The starting design is a 125-residue nanobody against a PqqD family protein from Novosphingobium sp. TH158. Its CDR3 loop pairs backbone to backbone with a target strand and reaches onto neighbouring helices, while CDR2 sits near the strand's end. The structures and binding effects here may be plausible, but all are computed, not measured.

Target: MAMTEHTRISRRETVVSADVSDDAILLDIDSGYFFQLNRTAARIWRLLETPQTLGELTHSLRSSFPADGDAIPADLHVFVADLVDRGIVVAAAG

Starting nanobody: QVQLQESGGGLVQAGGSLRLSCAASGHTFSNYIMGWFRQAPGKEREFVGAINMGDGFTSYADSVKDRFTISRDNAKNTVYLEMNNLKPEDTAVYYCAASKALFLLPLNPGTYDYWGQGTQVTVSS

Co-folded model of the target and the binder:
Amino acid sequence: MAMTEHTRISRRETVVSADVSDDAILLDIDSGYFFQLNRTAARIWRLLETPQTLGELTHSLRSSFPADGDAIPADLHVFVADLVDRGIVVAAAG
Amino acid sequence: QVQLQESGGGLVQAGGSLRLSCAASGHTFSNYIMGWFRQAPGKEREFVGAINMGDGFTSYADSVKDRFTISRDNAKNTVYLEMNNLKPEDTAVYYCAASKALFLLPLNPGTYDYWGQGTQVTVSS
């Protein structure tokens, strides 16, 4: 599925998380797989406490990291695609 | 095709040091997580540590934290495991592994796609 700024991203219900300082640890309770997220990835994860569009995520990240604004959409797309492929989030047409 | 080759294993006395290398071929690895795992006889393969080859973010198992250091040389597509203050319980076959990721560092063997053949580390008391 091609992702656009209107694509809605939500956490899969089987994934739980814990904050570790600015980082996060994710556990998928179905697979038993753990993942560590660095500070930037943990911020994206925290934004996904409620469903967000890619456009909304991009806007929030640009507000937090204004020097990196041009790179954020491409990096976000790659990150979200990886989370979808691993079954950590669900992407839906908005 | 990604190929990984560990080297640097051997026999060392307790308290000693070893440096393992993992050379990767087939692709540029700036978008990969490179992990180290180990397997002692009769035990399951366990996470030792990993590094994001792009930004250098690292994670370590609690049992090796402060004794082991992972570093990278992107020009050589190589990751290193510097092991200090070695203990007999560190005895294992050490494996290098690779997973494609940007910001997400996998901690389980099942989340890594490519594996080396392993190098034996034996720590005598």

Numbering runs sequentially along each chain, not by an antibody scheme. The nanobody's Leu105 and Leu107 pair with target Gln36 and Phe34, while its Phe103 and Leu104 fit against a largely hydrophobic surface spanning strand and helices. Each variant changes the reference, meaning the best nanobody so far.

## Position 110

What happens on changing glycine 110 to asparagine in CDR3?

Prediction: The variant ranks far lower. Gly110 only grazes target Tyr33, and the variant cannot be placed reliably. The loop may need glycine's small size or backbone freedom, so it stays.

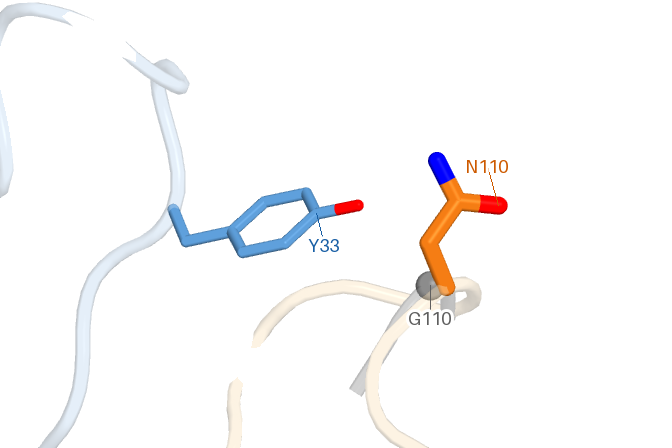
Glycine 110 to asparagine beside target Tyr33, with the old residue gray, the new one orange and the target blue. Throughout, dashed lines are the polar contacts of just the one model drawn; the text follows the consensus of the predictions, so the two can differ.

## Position 102

How does changing leucine 102 to glycine affect CDR3?

Prediction: Computed binding goes up, making this the reference. Leucine lies against target Asp75 and Val78, whereas glycine just brushes Asp82. Lost packing does not explain a gain, though a more flexible loop may settle more easily.

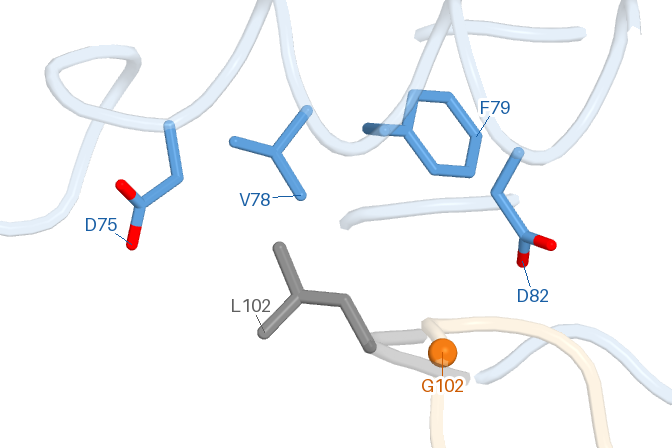
Leucine 102 to glycine near target Asp75, Val78, Phe79 and Asp82.

## Position 107

What about leucine 107 to phenylalanine, along the paired strand?

Prediction: The modelled interface deteriorates, so Leu107 stays. The ring keeps leucine's backbone bond to target Phe34 and its packing against Phe34 and Phe35, and also reaches Ile25 and Gln36. These added contacts leave the decline unexplained.

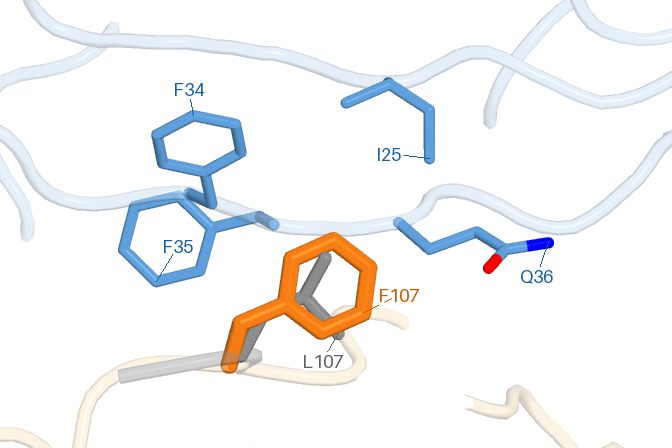
Leucine 107 to phenylalanine with target Ile25, Phe34, Phe35 and Gln36.

## Positions 103, 105 and 108

What comes of combining phenylalanine 103 to leucine, leucine 105 to tyrosine and asparagine 108 to glycine?

Prediction: This CDR3 variant ranks far lower and is dropped. In the reference, Phe103 touches target Phe79, Leu105 pairs with Gln36, and Asn108 hydrogen-bonds to the backbone of Gly32 and Phe34. The variant has no dependable pose, and no single change can be blamed.

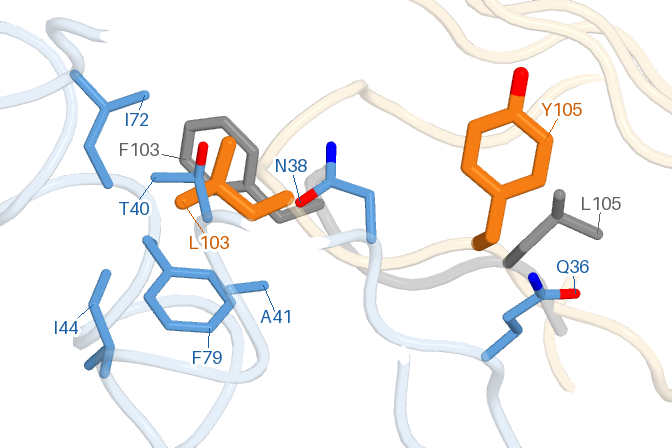
Phenylalanine 103 to leucine and leucine 105 to tyrosine around target Gln36, Ala41 and Phe79.

## Position 104

How does leucine 104 to phenylalanine fare?

Prediction: Computed binding drops sharply, and Leu104 is kept. Leucine nestles among target Phe35, Leu37, Leu83 and Arg86, between strand and helix. With phenylalanine the placement is uncertain, perhaps because this pocket cannot take a rigid ring.

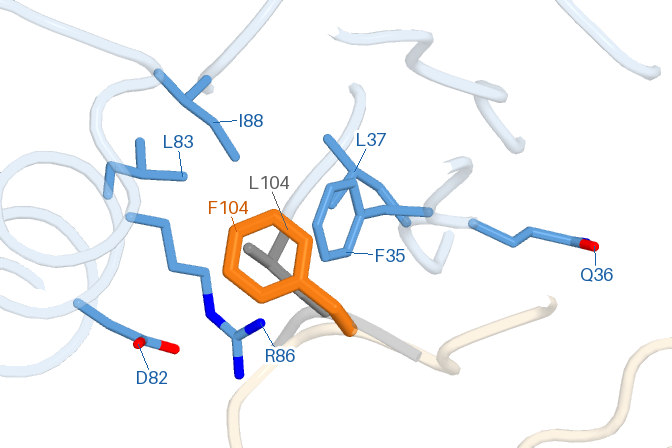
Leucine 104 to phenylalanine among target Phe35, Leu37, Leu83 and Arg86.

## Position 107 again

What does leucine 107 to histidine do?

Prediction: It ranks far lower, leaving the reference as it is. No convincing complex emerges. Leucine lies against target Phe34 and Phe35, an oily surface that probably suits a polar ring poorly.

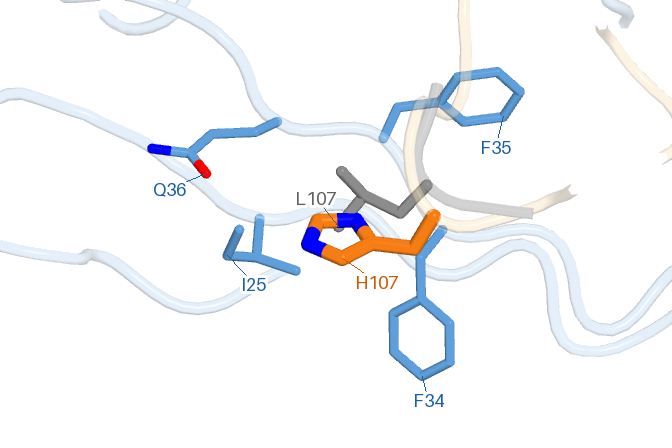
Leucine 107 to histidine, overlaid on the reference pose, with target Ile25, Phe34, Phe35 and Gln36.

## Position 57

In CDR2, what follows from phenylalanine 57 to tyrosine?

Prediction: The modelled interface improves, and Tyr57 joins the reference. The ring still rests on target Asp23, Gln36, Leu37 and Asn38, but now hydrogen-bonds to Asp23, Gln36 and the Leu37 backbone. The hydroxyl appears to satisfy this polar patch without costing any packing.

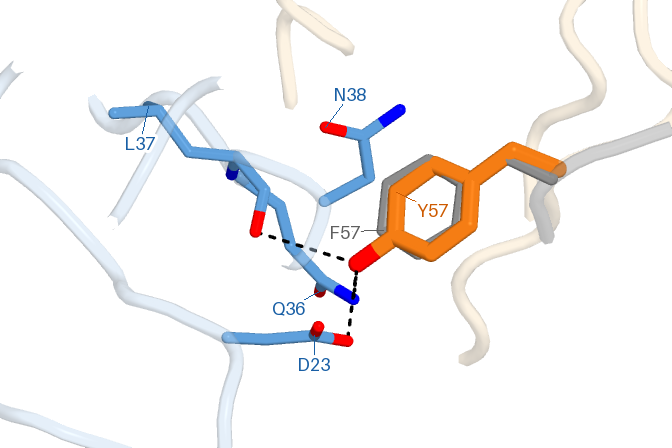
Phenylalanine 57 to tyrosine against target Asp23, Gln36, Leu37 and Asn38.

## Position 57 again

And tyrosine 57 to arginine?

Prediction: Computed binding falls steeply, so tyrosine remains. Arginine could in principle pair with target Asp23, but the variant finds no trustworthy pose. A flexible, charged chain seems a poor substitute for tyrosine's ring and hydroxyl.

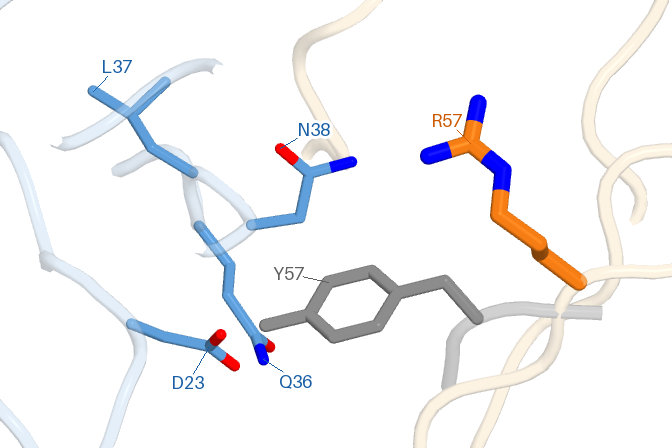
Tyrosine 57 to arginine near target Asp23, Gln36, Leu37 and Asn38.

## Positions 52, 101 and 105

How do asparagine 52 to serine, alanine 101 to glycine and leucine 105 to isoleucine fare together?

Prediction: The variant ranks higher, and all three changes carry forward. Position 52, in CDR2, still makes no lasting contact, Gly101 now grazes target Asp82, and Ile105 keeps the pairing with Gln36. Nearby, the nanobody's Ser99 and Lys100 backbone gain hydrogen bonds to target Arg86. The loop may have resettled, but the credit cannot be divided.

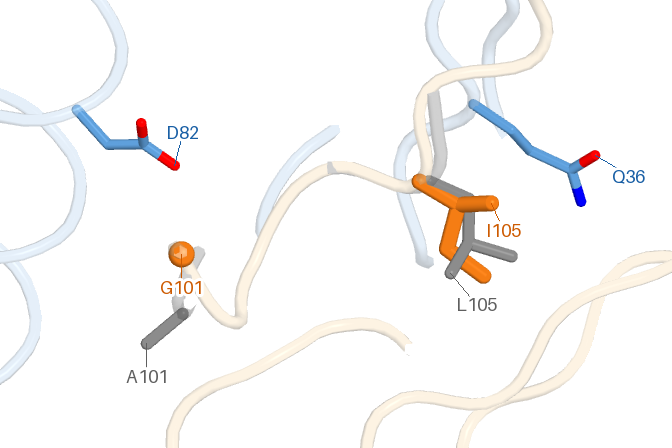
Leucine 105 to isoleucine and alanine 101 to glycine with target Gln36 and Asp82.

## Position 99

What is the effect of serine 99 to arginine, early in CDR3?

Prediction: Computed binding goes down, and Ser99 stays. Serine's hydrogen bond to target Arg86 gives way to packing that brings positive charges together, and the nanobody's Lys100 loses its backbone bond there. Repulsion plausibly contributes.

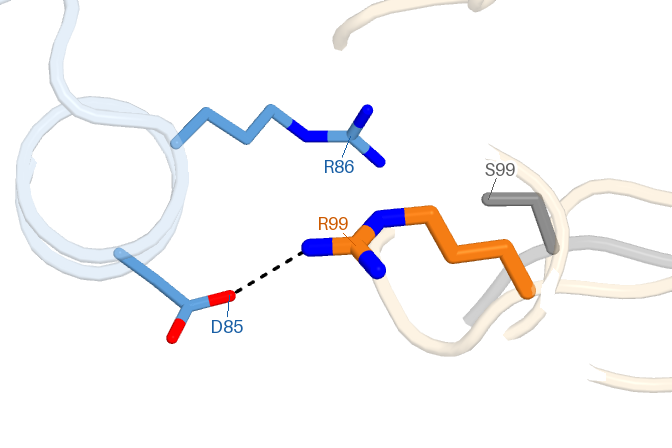
Serine 99 to arginine beside target Asp85 and Arg86.

## Position 103

Facing the helices, how does phenylalanine 103 to methionine do?

Prediction: It ranks higher and becomes the reference. Phenylalanine contacts target Val78 and Phe79. Methionine fits against Thr40, Ala41 and Phe79, and its backbone bonds to that of target Asn38. The slimmer, flexible side chain may let the backbones draw closer.

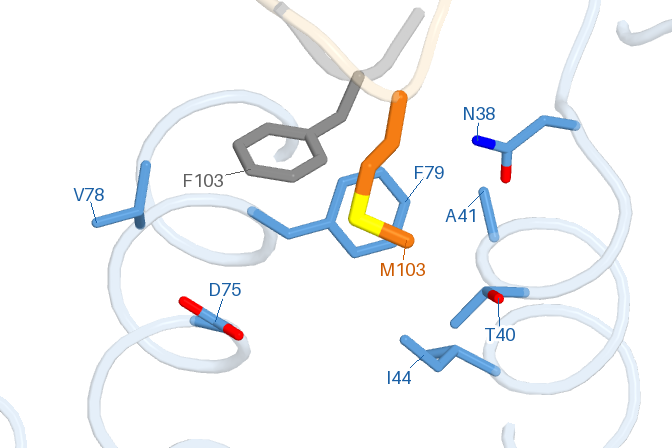
Phenylalanine 103 to methionine among target Asn38, Thr40, Ala41, Val78 and Phe79.

## Positions 57, 59 and 100

What about tyrosine 57 to glycine, serine 59 to proline and lysine 100 to glutamate at once?

Prediction: The modelled interface deteriorates badly, and the reference stands. Gly57 loses tyrosine's contacts, Pro59 touches target Gln36 without serine's hydrogen bond, and Glu100 hardly reaches Arg86. The nanobody's Met103 also loses its backbone bond. Extra packing by its Leu104 and Leu107 apparently cannot cover these combined losses.

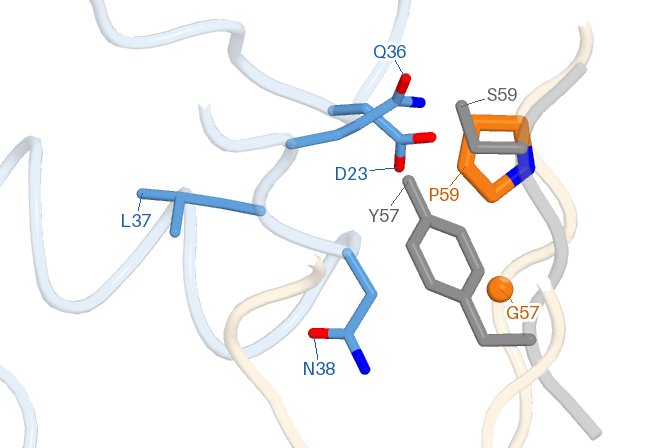
Tyrosine 57 to glycine and serine 59 to proline near target Asp23, Gln36, Leu37 and Asn38.

## Back to position 57

Where does tyrosine 57 to glutamine rank?

Prediction: It ranks lower, so Tyr57 is retained. Glutamine touches only target Asn38, without tyrosine's bonds to Asp23, Gln36 and Leu37. Polarity alone seems insufficient without a ring to position it.

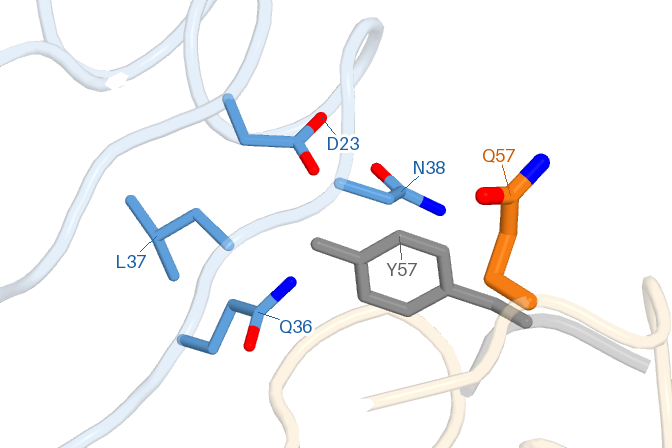
Tyrosine 57 to glutamine with target Asp23, Gln36, Leu37 and Asn38.

## Positions 57, 58 and 103

What results from tyrosine 57 to phenylalanine, threonine 58 to isoleucine and methionine 103 to valine?

Prediction: Computed binding goes down, and none is kept. Phe57 packs but lacks tyrosine's hydrogen bonds, and Ile58 loses a faint touch on target Gln36. Val103 keeps target Phe79, gives up Thr40 and Ala41, and trades its backbone bond with Asn38 for one with Asp82. The earlier comparison at position 57 suggests the missing hydroxyl is partly responsible.

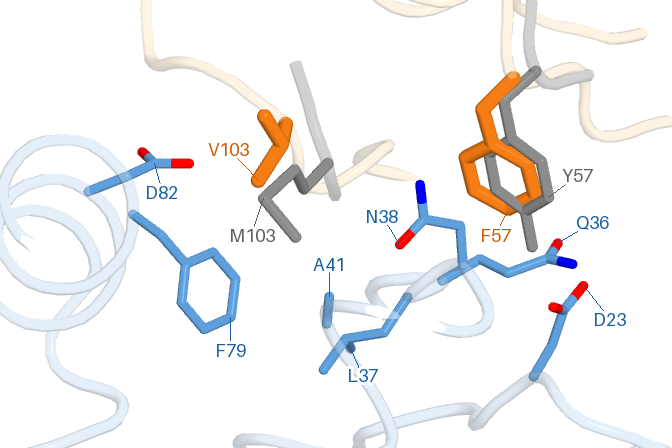
Tyrosine 57 to phenylalanine and methionine 103 to valine around target Asp23, Gln36, Asn38, Phe79 and Asp82.

## Position 106

How does proline 106 to tyrosine affect the paired stretch of CDR3?

Prediction: The variant ranks far lower and is set aside. Like proline, tyrosine contacts target Phe35, and it adds Arg86 packing and a hydrogen bond to Asp82. The nanobody's Gly102 and Leu104 gain helix contacts too, but Met103 loses its bond to target Asn38 and Leu104 leaves Arg86. Proline may be holding the loop in shape.

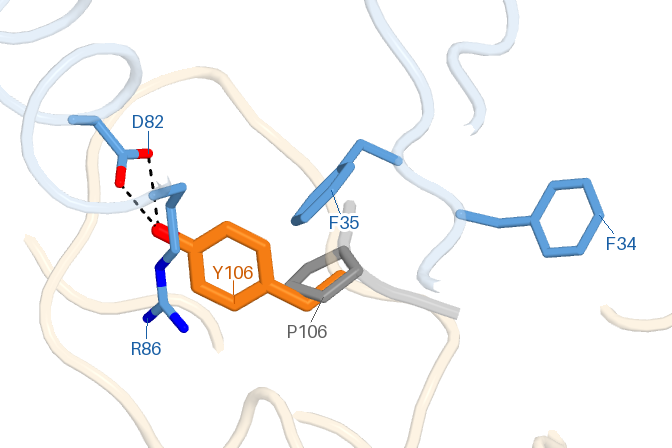
Proline 106 to tyrosine with target Phe34, Phe35, Asp82 and Arg86.

## Position 99 again

What does serine 99 to glutamate bring?

Prediction: The modelled interface deteriorates, so serine stays. Glutamate forms a salt bridge with target Arg86, but the nanobody's Lys100 loses its backbone bond there and its Thr111 leaves target Phe35. Both long replacements cost the Lys100 bond, suggesting that size matters whatever the charge.

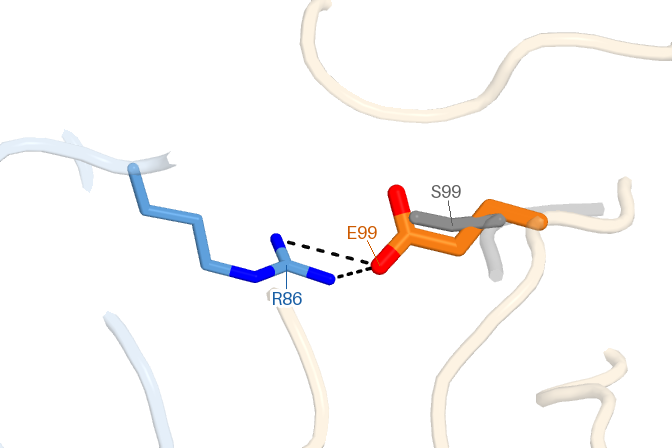
Serine 99 to glutamate beside target Arg86.

## Position 106 again

How about proline 106 to asparagine?

Prediction: Computed binding goes far down, and Pro106 remains. Proline rests on target Phe35, whereas this variant has no reliable placement. That again fits a role for proline's constrained backbone.

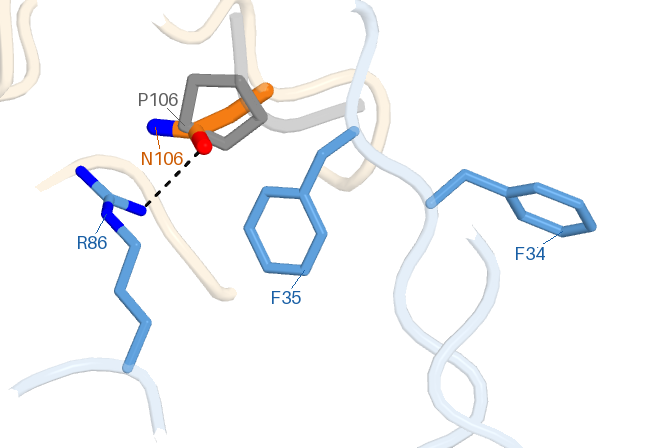
Proline 106 to asparagine near target Phe34, Phe35 and Arg86.

## Position 108

Further along CDR3, what does asparagine 108 to glutamine do?

Prediction: It ranks lower and is not adopted. Glutamine preserves the packing against target Tyr33 and the bond to the Phe34 backbone, and adds packing against Phe34. The contacts offer no clear cause.

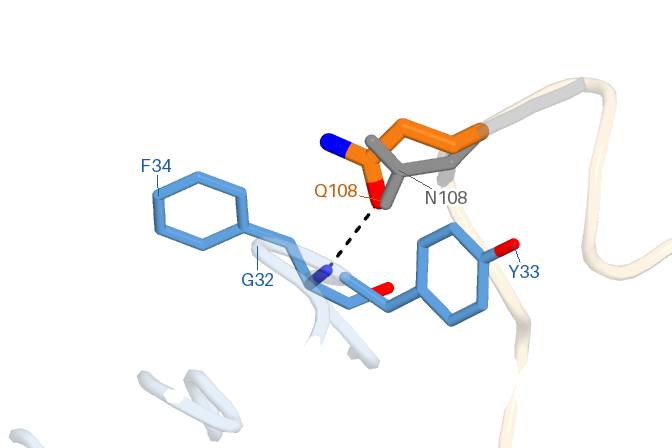
Asparagine 108 to glutamine with target Gly32, Tyr33 and Phe34.

## Position 108 again

And asparagine 108 to lysine?

Prediction: Computed binding goes down, leaving Asn108 in place. Lysine lies against target Tyr33 and Phe34 but loses the bond to the Phe34 backbone. Since glutamine keeps that bond and also ranks lower, asparagine's shorter reach probably matters too.

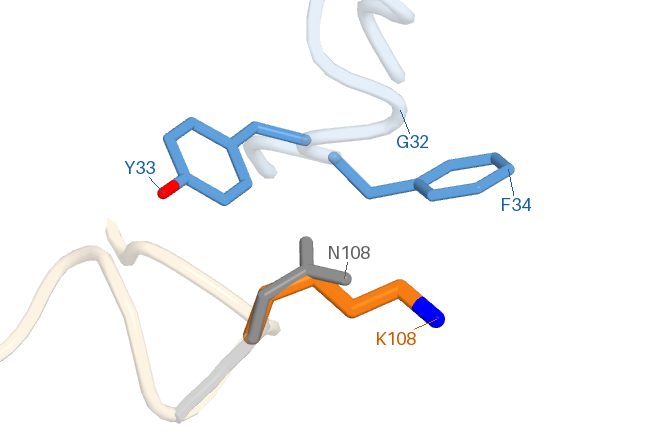
Asparagine 108 to lysine with target Gly32, Tyr33 and Phe34.

## What this target wants

The best design combines asparagine 52 to serine, phenylalanine 57 to tyrosine, alanine 101 to glycine, leucine 102 to glycine, phenylalanine 103 to methionine and leucine 105 to isoleucine. Its predicted binding is far stronger than the starting design's, and its interface is modelled with confidence.

Final nanobody: QVQLQESGGGLVQAGGSLRLSCAASGHTFSNYIMGWFRQAPGKEREFVGAISMGDGYTSYADSVKDRFTISRDNAKNTVYLEMNNLKPEDTAVYYCAASKGGMLIPLNPGTYDYWGQGTQVTVSS

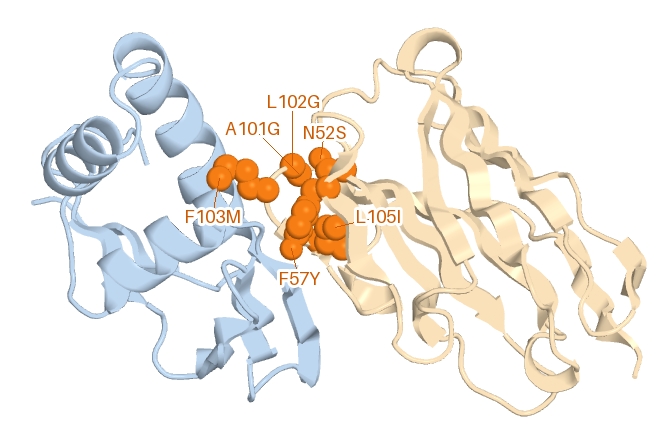
The final complex, with the target pale blue, the nanobody pale orange and side chains that differ from the start as orange spheres.

The predictions favor a CDR3 whose backbone follows the target's, with Met103, Ile105 and Leu107 pairing with target Asn38, Gln36 and Phe34. They prefer hydrophobic, non-aromatic side chains here: flexible methionine at 103, leucine at 104 and 107, and proline at 106 against target Phe35. Just before this stretch, glycine suits position 102.

Around that core, they favor closely fitted polar groups on the nanobody: Tyr57 and Ser59 at target Gln36, Ser99 and the Lys100 backbone at target Arg86, and Asn108 at the target's Phe34 backbone. They argue against aromatic rings at 104 or 107, longer side chains at 99 or 108, and replacing Tyr57, Pro106 or Gly110. New contacts, even a salt bridge, appear a poor trade when existing backbone hydrogen bonds are lost.